# Antibody Fv designs against a Pasteurellaceae helix-turn-helix domain

Target, a helix-turn-helix domain from Pasteurellaceae (residues written without a prefix): MRISDRLKQILGVKGMSIKEFSELTGISYRSAMNYLNERRYPNVEGLVKIHKALGIGITWLLTGKGVMFQSTM

Starting Fv (heavy chain H: and light chain L:, each numbered sequentially): VH: EVQLQQSGAELVRPGASVKLSCTASGFTVTEAAMHWVKQRPEQGLEWIGRILFRNGNTRYAPKFQDKATITADTSSNTAYLQLSSLTSEDTAVYYCTRADHRSGLGLDYWGQGTTLTVSS VL: DIQMTQTTSSLSASLGDRVTISCRASQDIGIALNWYQQKPDGTVKLLIYYASNLASGVPSRFSGSGSGTDYSLTISNLEQEDIATYFCQQDLDYPLTFGGGTKVEIK

Predicted complex (target, then binder):
Amino acid sequence: MRISDRLKQILGVKGMSIKEFSELTGISYRSAMNYLNERRYPNVEGLVKIHKALGIGITWLLTGKGVMFQSTM
Amino acid sequence: EVQLQQSGAELVRPGASVKLSCTASGFTVTEAAMHWVKQRPEQGLEWIGRILFRNGNTRYAPKFQDKATITADTSSNTAYLQLSSLTSEDTAVYYCTRADHRSGLGLDYWGQGTTLTVSS
Amino acid sequence: DIQMTQTTSSLSASLGDRVTISCRASQDIGIALNWYQQKPDGTVKLLIYYASNLASGVPSRFSGSGSGTDYSLTISNLEQEDIATYFCQQDLDYPLTFGGGTKVEIK
């Protein structure tokens, strides 16, 4: 399972449009679409934005290991 | 294999209510959303709303907010669409459809459709 | 709401033809565009997601292209089983909205 697959899973689980994802995370539309279509991988800044906005475990997002949702402190 | 089995055709009178069902199998429903779509020949396909099996959270298209109520029973893998104050405008085929988590909001599996006829 | 427009409501083509179906969005939706096939018996299936990705089990003669506001579905070699109505749909924002459909018939 790739990072893009786990990002799509987040959208599905949360019932979230690409627009809502972009707005909540602060990631631009173009970057979000590129991540979802596997044209680009999220950089560190993008990963932090996803983690802070949605509570997603960074280790889970990157590797599939660990928990999908974790504390954002 | 993924399957969405919808309830049978309904013939109802104006002003009544109806509750349509859609039973899912072949996937983990708590990781998916169930969507409802209305089809009339002249209006094409109209998205009504969706429910998340995980927590019962719903979203509706504005035009259906006072017409439709979507519910789900996770223990029976079943989603429901209730339509109230029926008029001839509600005569249509109603589909349930699943959002594929890999394609975002792509609607990858569709039920067979339920025909609703509202006649005076 | 994002309006999706398919100006061609029906088209006729011969078996083996290359068929192109157009769809236009009322605003930039990027790659947030899906295509569906509805057979005459009412059966609906996803063909293309994110503008150009072929859904599982869909023949390679189907392809999608476009971005921004203008999108196309192409059938490279029309077959009898491809006789259906084709709908575009945006999934950028709620409410999800569909084009009016394009019916493909045999000449």

All structures and outcomes here are computed, with each effect read from the score of a predicted interface and none confirmed by experiment.

## Loops of the heavy and light chains

Trial 1 combines H:H101→S in CDR-H3, L:I29→P in CDR-L1 and L:L92→M in CDR-L3, and is inferior by the score to the starting design, which serves as the reference. Neither Fv is placed reliably on the target, so contacts cannot explain the difference. Proline restricts the backbone and could reshape CDR-L1, but its effect cannot be separated from those of the other swaps.

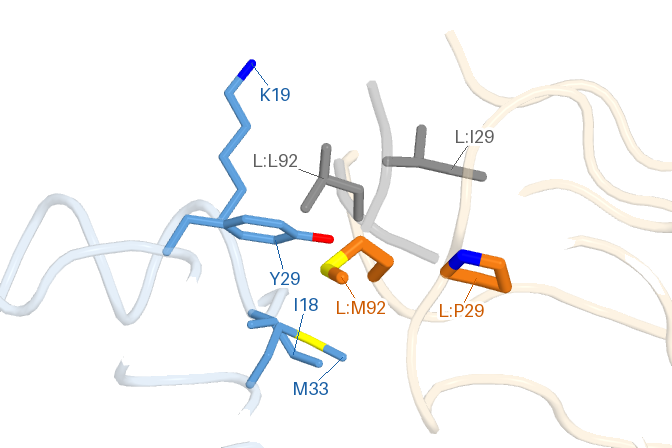
L:L92→M and L:I29→P with target I18, K19, Y29 and M33, colored as in all close-ups with old side chains gray, new ones orange and target residues blue. These views use one predicted model apiece and draw its polar contacts as dashes; the description keeps to bonds found in a majority of the models.

Trial 2 makes H:L52→P in CDR-H2, L:N53→R in CDR-L2 and L:L92→I, and comes out behind in the prediction. The set constrains one loop, adds a positive charge to another and moves a side-chain branch closer to the backbone in the third. The binding mode remains uncertain, and no single swap can be blamed.

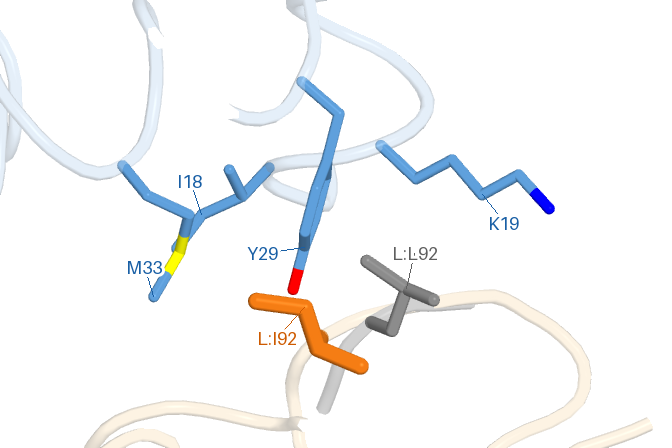
L:L92→I with target I18, K19, Y29 and M33.

In trial 3, H:R50→E is tested alone, and predicted affinity decreases. The swap reverses a charge in CDR-H2 and removes a long hydrogen-bond donor. There are no dependable contacts to compare before and after.

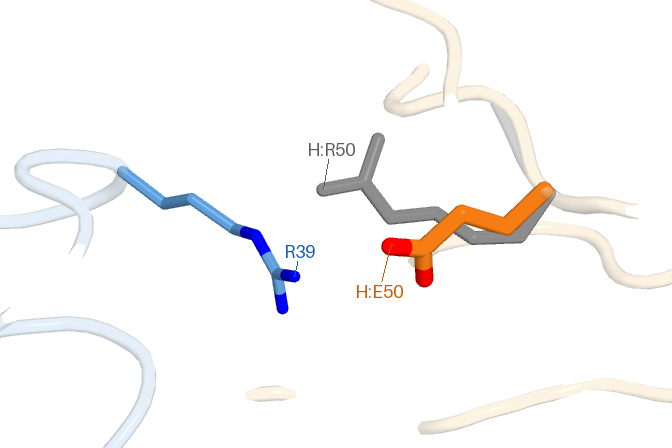
H:R50→E with target R39, the earlier binder superposed on the variant's pose.

Trial 4, L:Y94→E in CDR-L3, is predicted to bind more weakly. A broad aromatic ring gives way to a flexible acid, which offers less surface for burial. That may matter, although the Fv still has no settled position against which to check the idea.

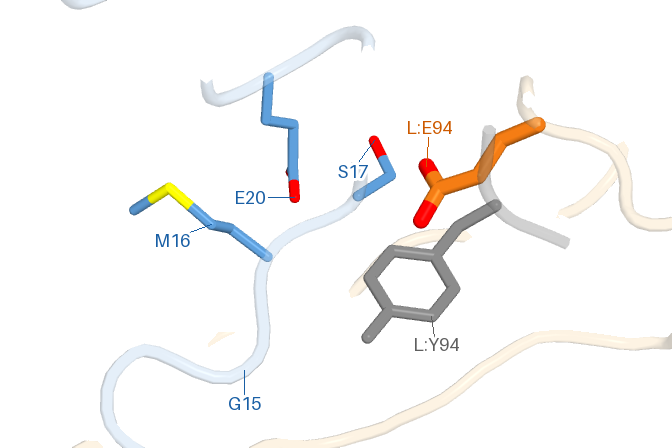
L:Y94→E with target G15, M16, S17 and E20.

With H:L52→R, H:R54→Y and L:L92→Q in trial 5, the modelled interface deteriorates. Both leucines become polar residues, and a positive charge shifts along CDR-H2. Losing nonpolar surface is a possible cause, but the structures are too uncertain to establish it.

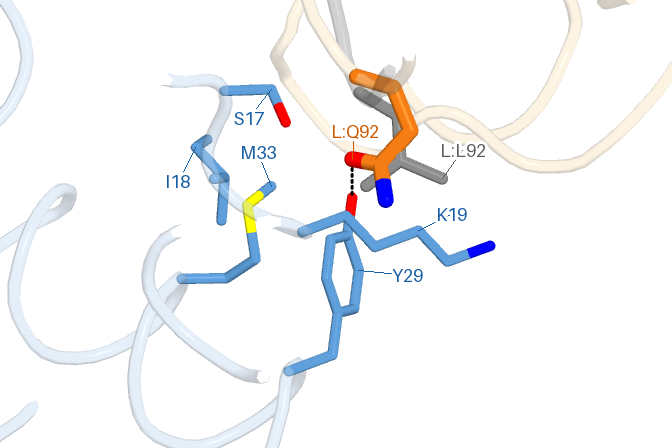
L:L92→Q with target S17, I18, K19, Y29 and M33.

Trial 6 introduces H:R50→S and is inferior by the score. Since a small neutral residue and an acid both fall short here, the loss of arginine seems a likelier cause than the arrival of a negative charge alone. This inference again rests on complexes of uncertain geometry.

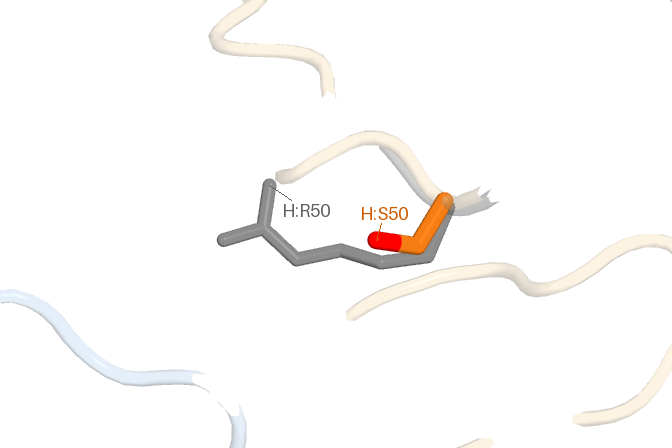
H:R50→S, the earlier binder superposed on the variant's pose, with no target residue near enough to draw.

Trial 7 joins L:G30→L in CDR-L1 with L:Y50→F and L:S52→D in CDR-L2, and the variant comes out behind in the prediction. It gives up a flexible glycine and a tyrosine hydroxyl while gaining an acid. No trustworthy interface emerges to show which change matters.

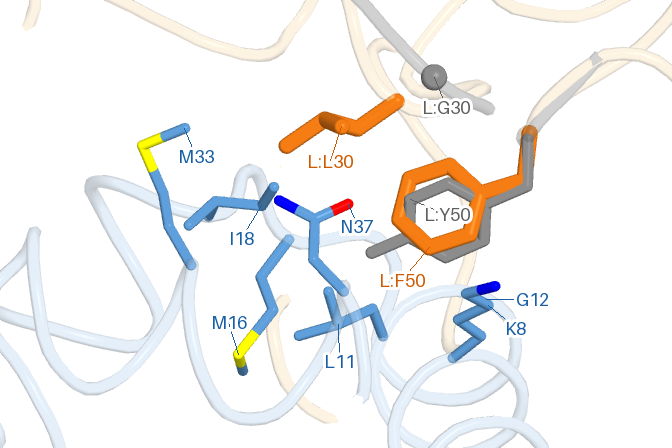
L:Y50→F and L:G30→L with target K8, L11, G12, M16, I18, M33 and N37, the earlier binder superposed on the variant's pose.

For trial 8, H:L52→R accompanies L:Y49→D in the framework and L:Y50→N, and predicted affinity decreases. Adjacent aromatic rings are replaced by short polar groups, but the contacts are again too uncertain to account for the result. The starting design remains the reference.

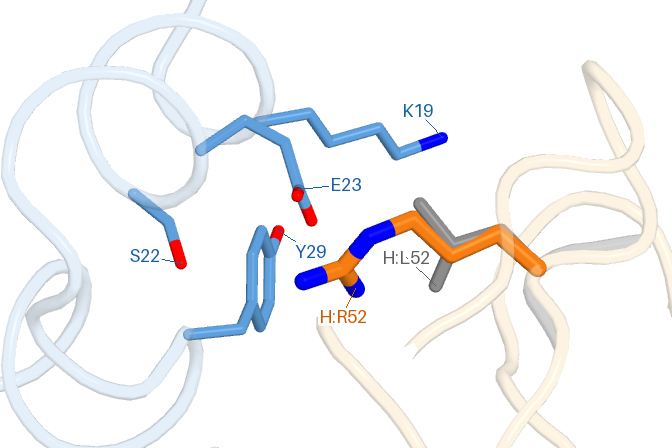
H:L52→R with target K19, S22, E23 and Y29, the earlier binder superposed on the variant's pose.

## CDR-L3 and nearby positions

Trial 9 makes the single swap L:D91→E, which is superior by the score and becomes the reference. The Fv now takes up a well-defined position on the target. Glutamate keeps the charge of aspartate and reaches one methylene farther, yet L:E91 only grazes S17 and I18, so its own contacts hardly explain the gain.

The effect may be indirect, through the seating of CDR-L3. In this complex the backbone of L:L92 hydrogen-bonds to S17 and to the backbone of I18 and K19, while its side chain rests against I18 and Y29. Next to it, L:D93 forms a salt bridge with K19.

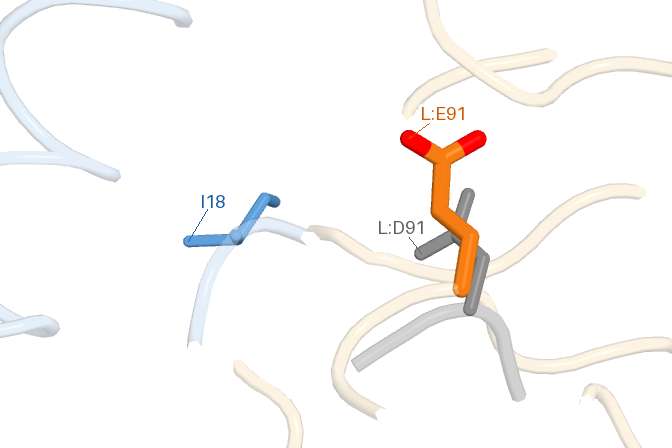
L:D91→E with target I18.

Trial 10 adds L:Y50→D, L:L92→I and L:D93→L to the new reference and is predicted to bind much more weakly. The defined binding mode is lost. In the reference, L:Y50 lies against K8, L:L92 meets I18 and Y29, and L:D93 pairs with K19. Leucine cannot form that salt bridge, aspartate lacks the tyrosine's flat face, and isoleucine may fit differently beside the backbone hydrogen bonds. Any of these could contribute.

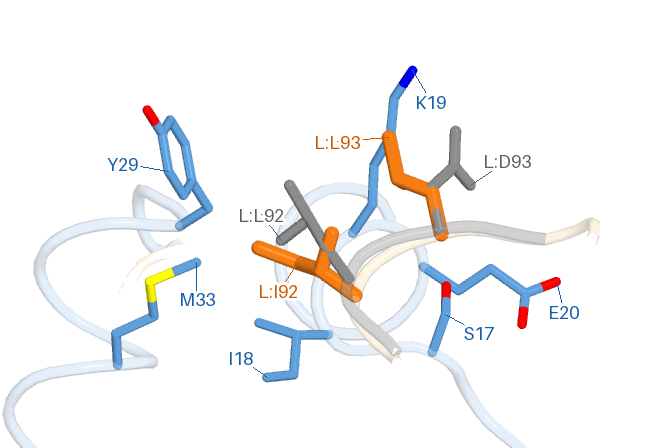
L:L92→I and L:D93→L with target S17, I18, K19, E20, Y29 and M33, the variant superposed on the reference pose.

Trial 11 tests L:D93→R by itself, and predicted affinity decreases sharply. The Fv again loses its reliable placement. Arginine would put a positive charge where aspartate touches and pairs with K19. Both replacements tried at L:93 remove the acid, which suggests that this salt bridge helps hold the loop on the target, and arginine may add repulsion as well.

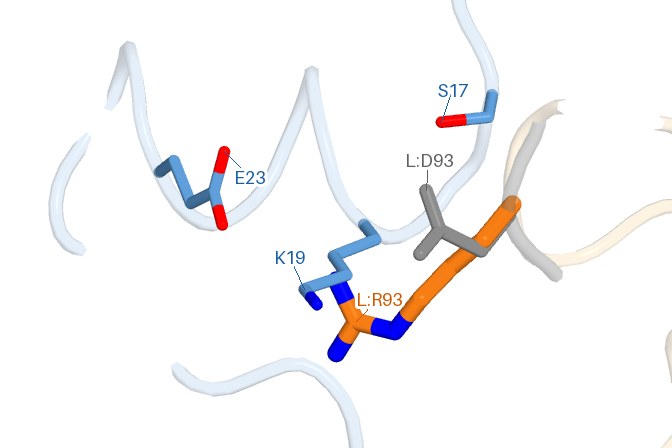
L:D93→R with target S17, K19 and E23, the variant superposed on the reference pose.

In trial 12, L:L92→F comes out ahead in the prediction and is carried forward with L:E91. The backbone hydrogen bonds to S17, I18 and K19 persist. Phenylalanine keeps the leucine's contacts with I18 and Y29 and also reaches K19 and M33. The larger ring probably covers this mostly nonpolar patch more fully without disturbing the backbone pairing. Methionine, isoleucine and glutamine appear here only alongside other swaps, so their individual merits are unknown.

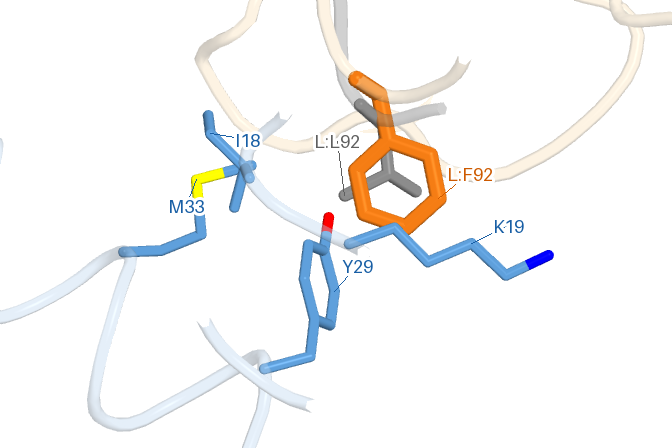
L:L92→F with target I18, K19, Y29 and M33.

## CDR-H3, CDR-L2 and CDR-L1

Trial 13 combines H:H101→W, H:R102→Y and L:Y50→D, and the modelled interface deteriorates severely. The variant has no dependable binding mode. In the reference, H:H101 sits against Q9 and shares a backbone hydrogen bond with it, H:R102 only brushes M1 and K8, and L:Y50 covers K8 and L36.

Tryptophan may be too bulky beside the helix that carries Q9. Alternatively, an aspartate at L:50 may be unable to replace the ring's packing, even with a lysine nearby. That swap also occurs in trial 10, but it is never tested alone.

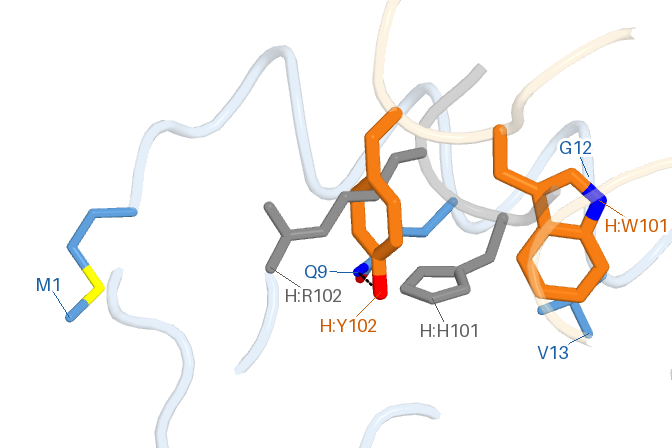
H:H101→W and H:R102→Y with target M1, Q9, G12 and V13.

Trial 14, L:N53→E, leaves predicted affinity essentially unchanged, and the swap is not kept. The asparagine has no consistent contact with the target, and the glutamate makes only a glancing one with K8. Opposite charges at an exposed edge probably gain little, because water already solvates both well.

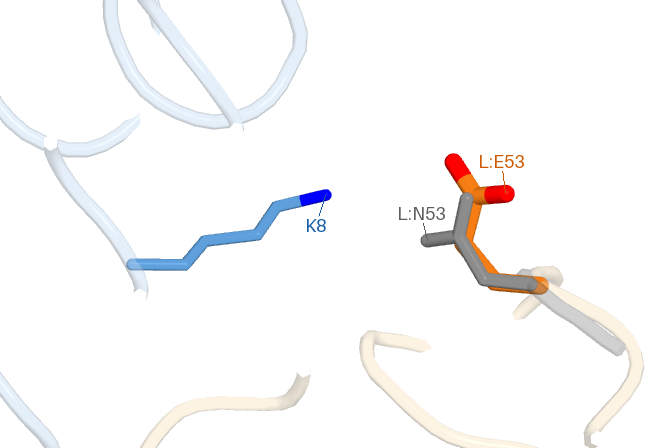
L:N53→E with target K8.

Trial 15 brings together H:G106→L in CDR-H3 with L:D28→Y and L:I31→F in CDR-L1. It is predicted to bind much more tightly and becomes the reference. L:D28 has a hydrogen bond to Y29 and a salt bridge with R30, which the tyrosine trades for packing across Y29, R30 and M33. L:F31 retains the isoleucine's contacts with M33 and N37 and extends to R39. Flat rings plausibly suit this surface, since they can lie against methionine, tyrosine and the long side chains of arginines.

Neither glycine nor leucine at H:106 touches the target consistently, though the swap could alter the shape of CDR-H3. In that loop, H:H101 stops packing against Q9, settles against G12 and V13, and hydrogen-bonds to the G12 backbone. L:Y94 also loses contact with E20. The gain belongs to the three swaps together, as none is isolated.

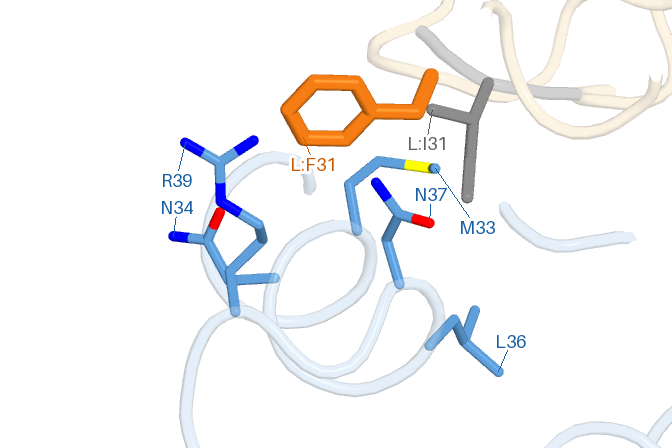
L:I31→F with target M33, N34, L36, N37 and R39.

## The assembled interface

The best design overall is that of trial 15, which carries H:G106→L, L:D28→Y, L:I31→F, L:D91→E and L:L92→F. It is far superior to the start by the score, and its interface is predicted with confidence.

Final Fv: VH: EVQLQQSGAELVRPGASVKLSCTASGFTVTEAAMHWVKQRPEQGLEWIGRILFRNGNTRYAPKFQDKATITADTSSNTAYLQLSSLTSEDTAVYYCTRADHRSGLLLDYWGQGTTLTVSS VL: DIQMTQTTSSLSASLGDRVTISCRASQYIGFALNWYQQKPDGTVKLLIYYASNLASGVPSRFSGSGSGTDYSLTISNLEQEDIATYFCQQEFDYPLTFGGGTKVEIK

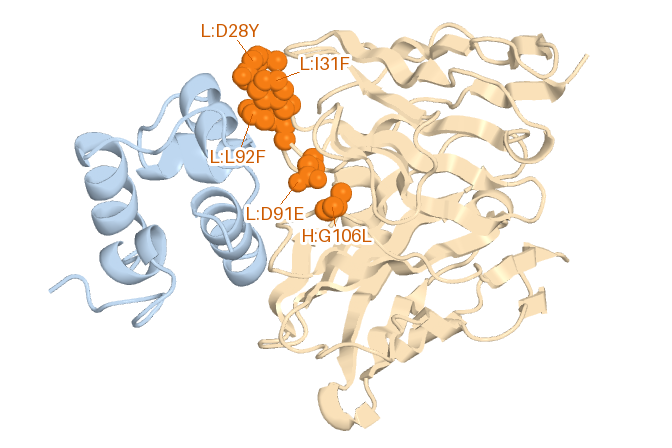
The whole final complex, with the target pale blue, the binder pale orange and side chains that differ from the start as orange spheres.

The predictions favor a binder that grips the target's S17–K19 segment through CDR-L3. This calls for glutamate over aspartate at L:91, a large nonpolar ring at L:92 whose backbone pairs with I18 and K19, and an acid at L:93. In the final complex L:D93 bridges to K19 and hydrogen-bonds to S17, despite lying near the like-charged E20.

They also favor aromatic coverage around M33. L:Y28, L:F31, L:Y50 and L:F92 all meet that residue, as does the small L:A32, and together they reach K8, Y29, R30, L36, N37 and R39. Of these rings, only L:F92 is shown to help by a swap of its own.

Along the G12–S17 stretch, the model uses side chains that can hydrogen-bond to exposed backbone: H:H101 at G12, and H:R50 and L:Y94 at G15. H:L52 and H:L105 add nonpolar contact at G15 and S17, and H:R59 pairs with E20. Support here is mainly structural, since H:R50, H:L52 and L:Y94 are varied only before the binding mode is defined, and H:R59 and H:L105 not at all.

The clearest thing to avoid is a positive charge in place of L:D93. The predictions also disfavor combinations that strip the ring from L:Y50 or put bulky aromatics at H:101 and H:102, and they give no reward for an added acid at the edge near K8.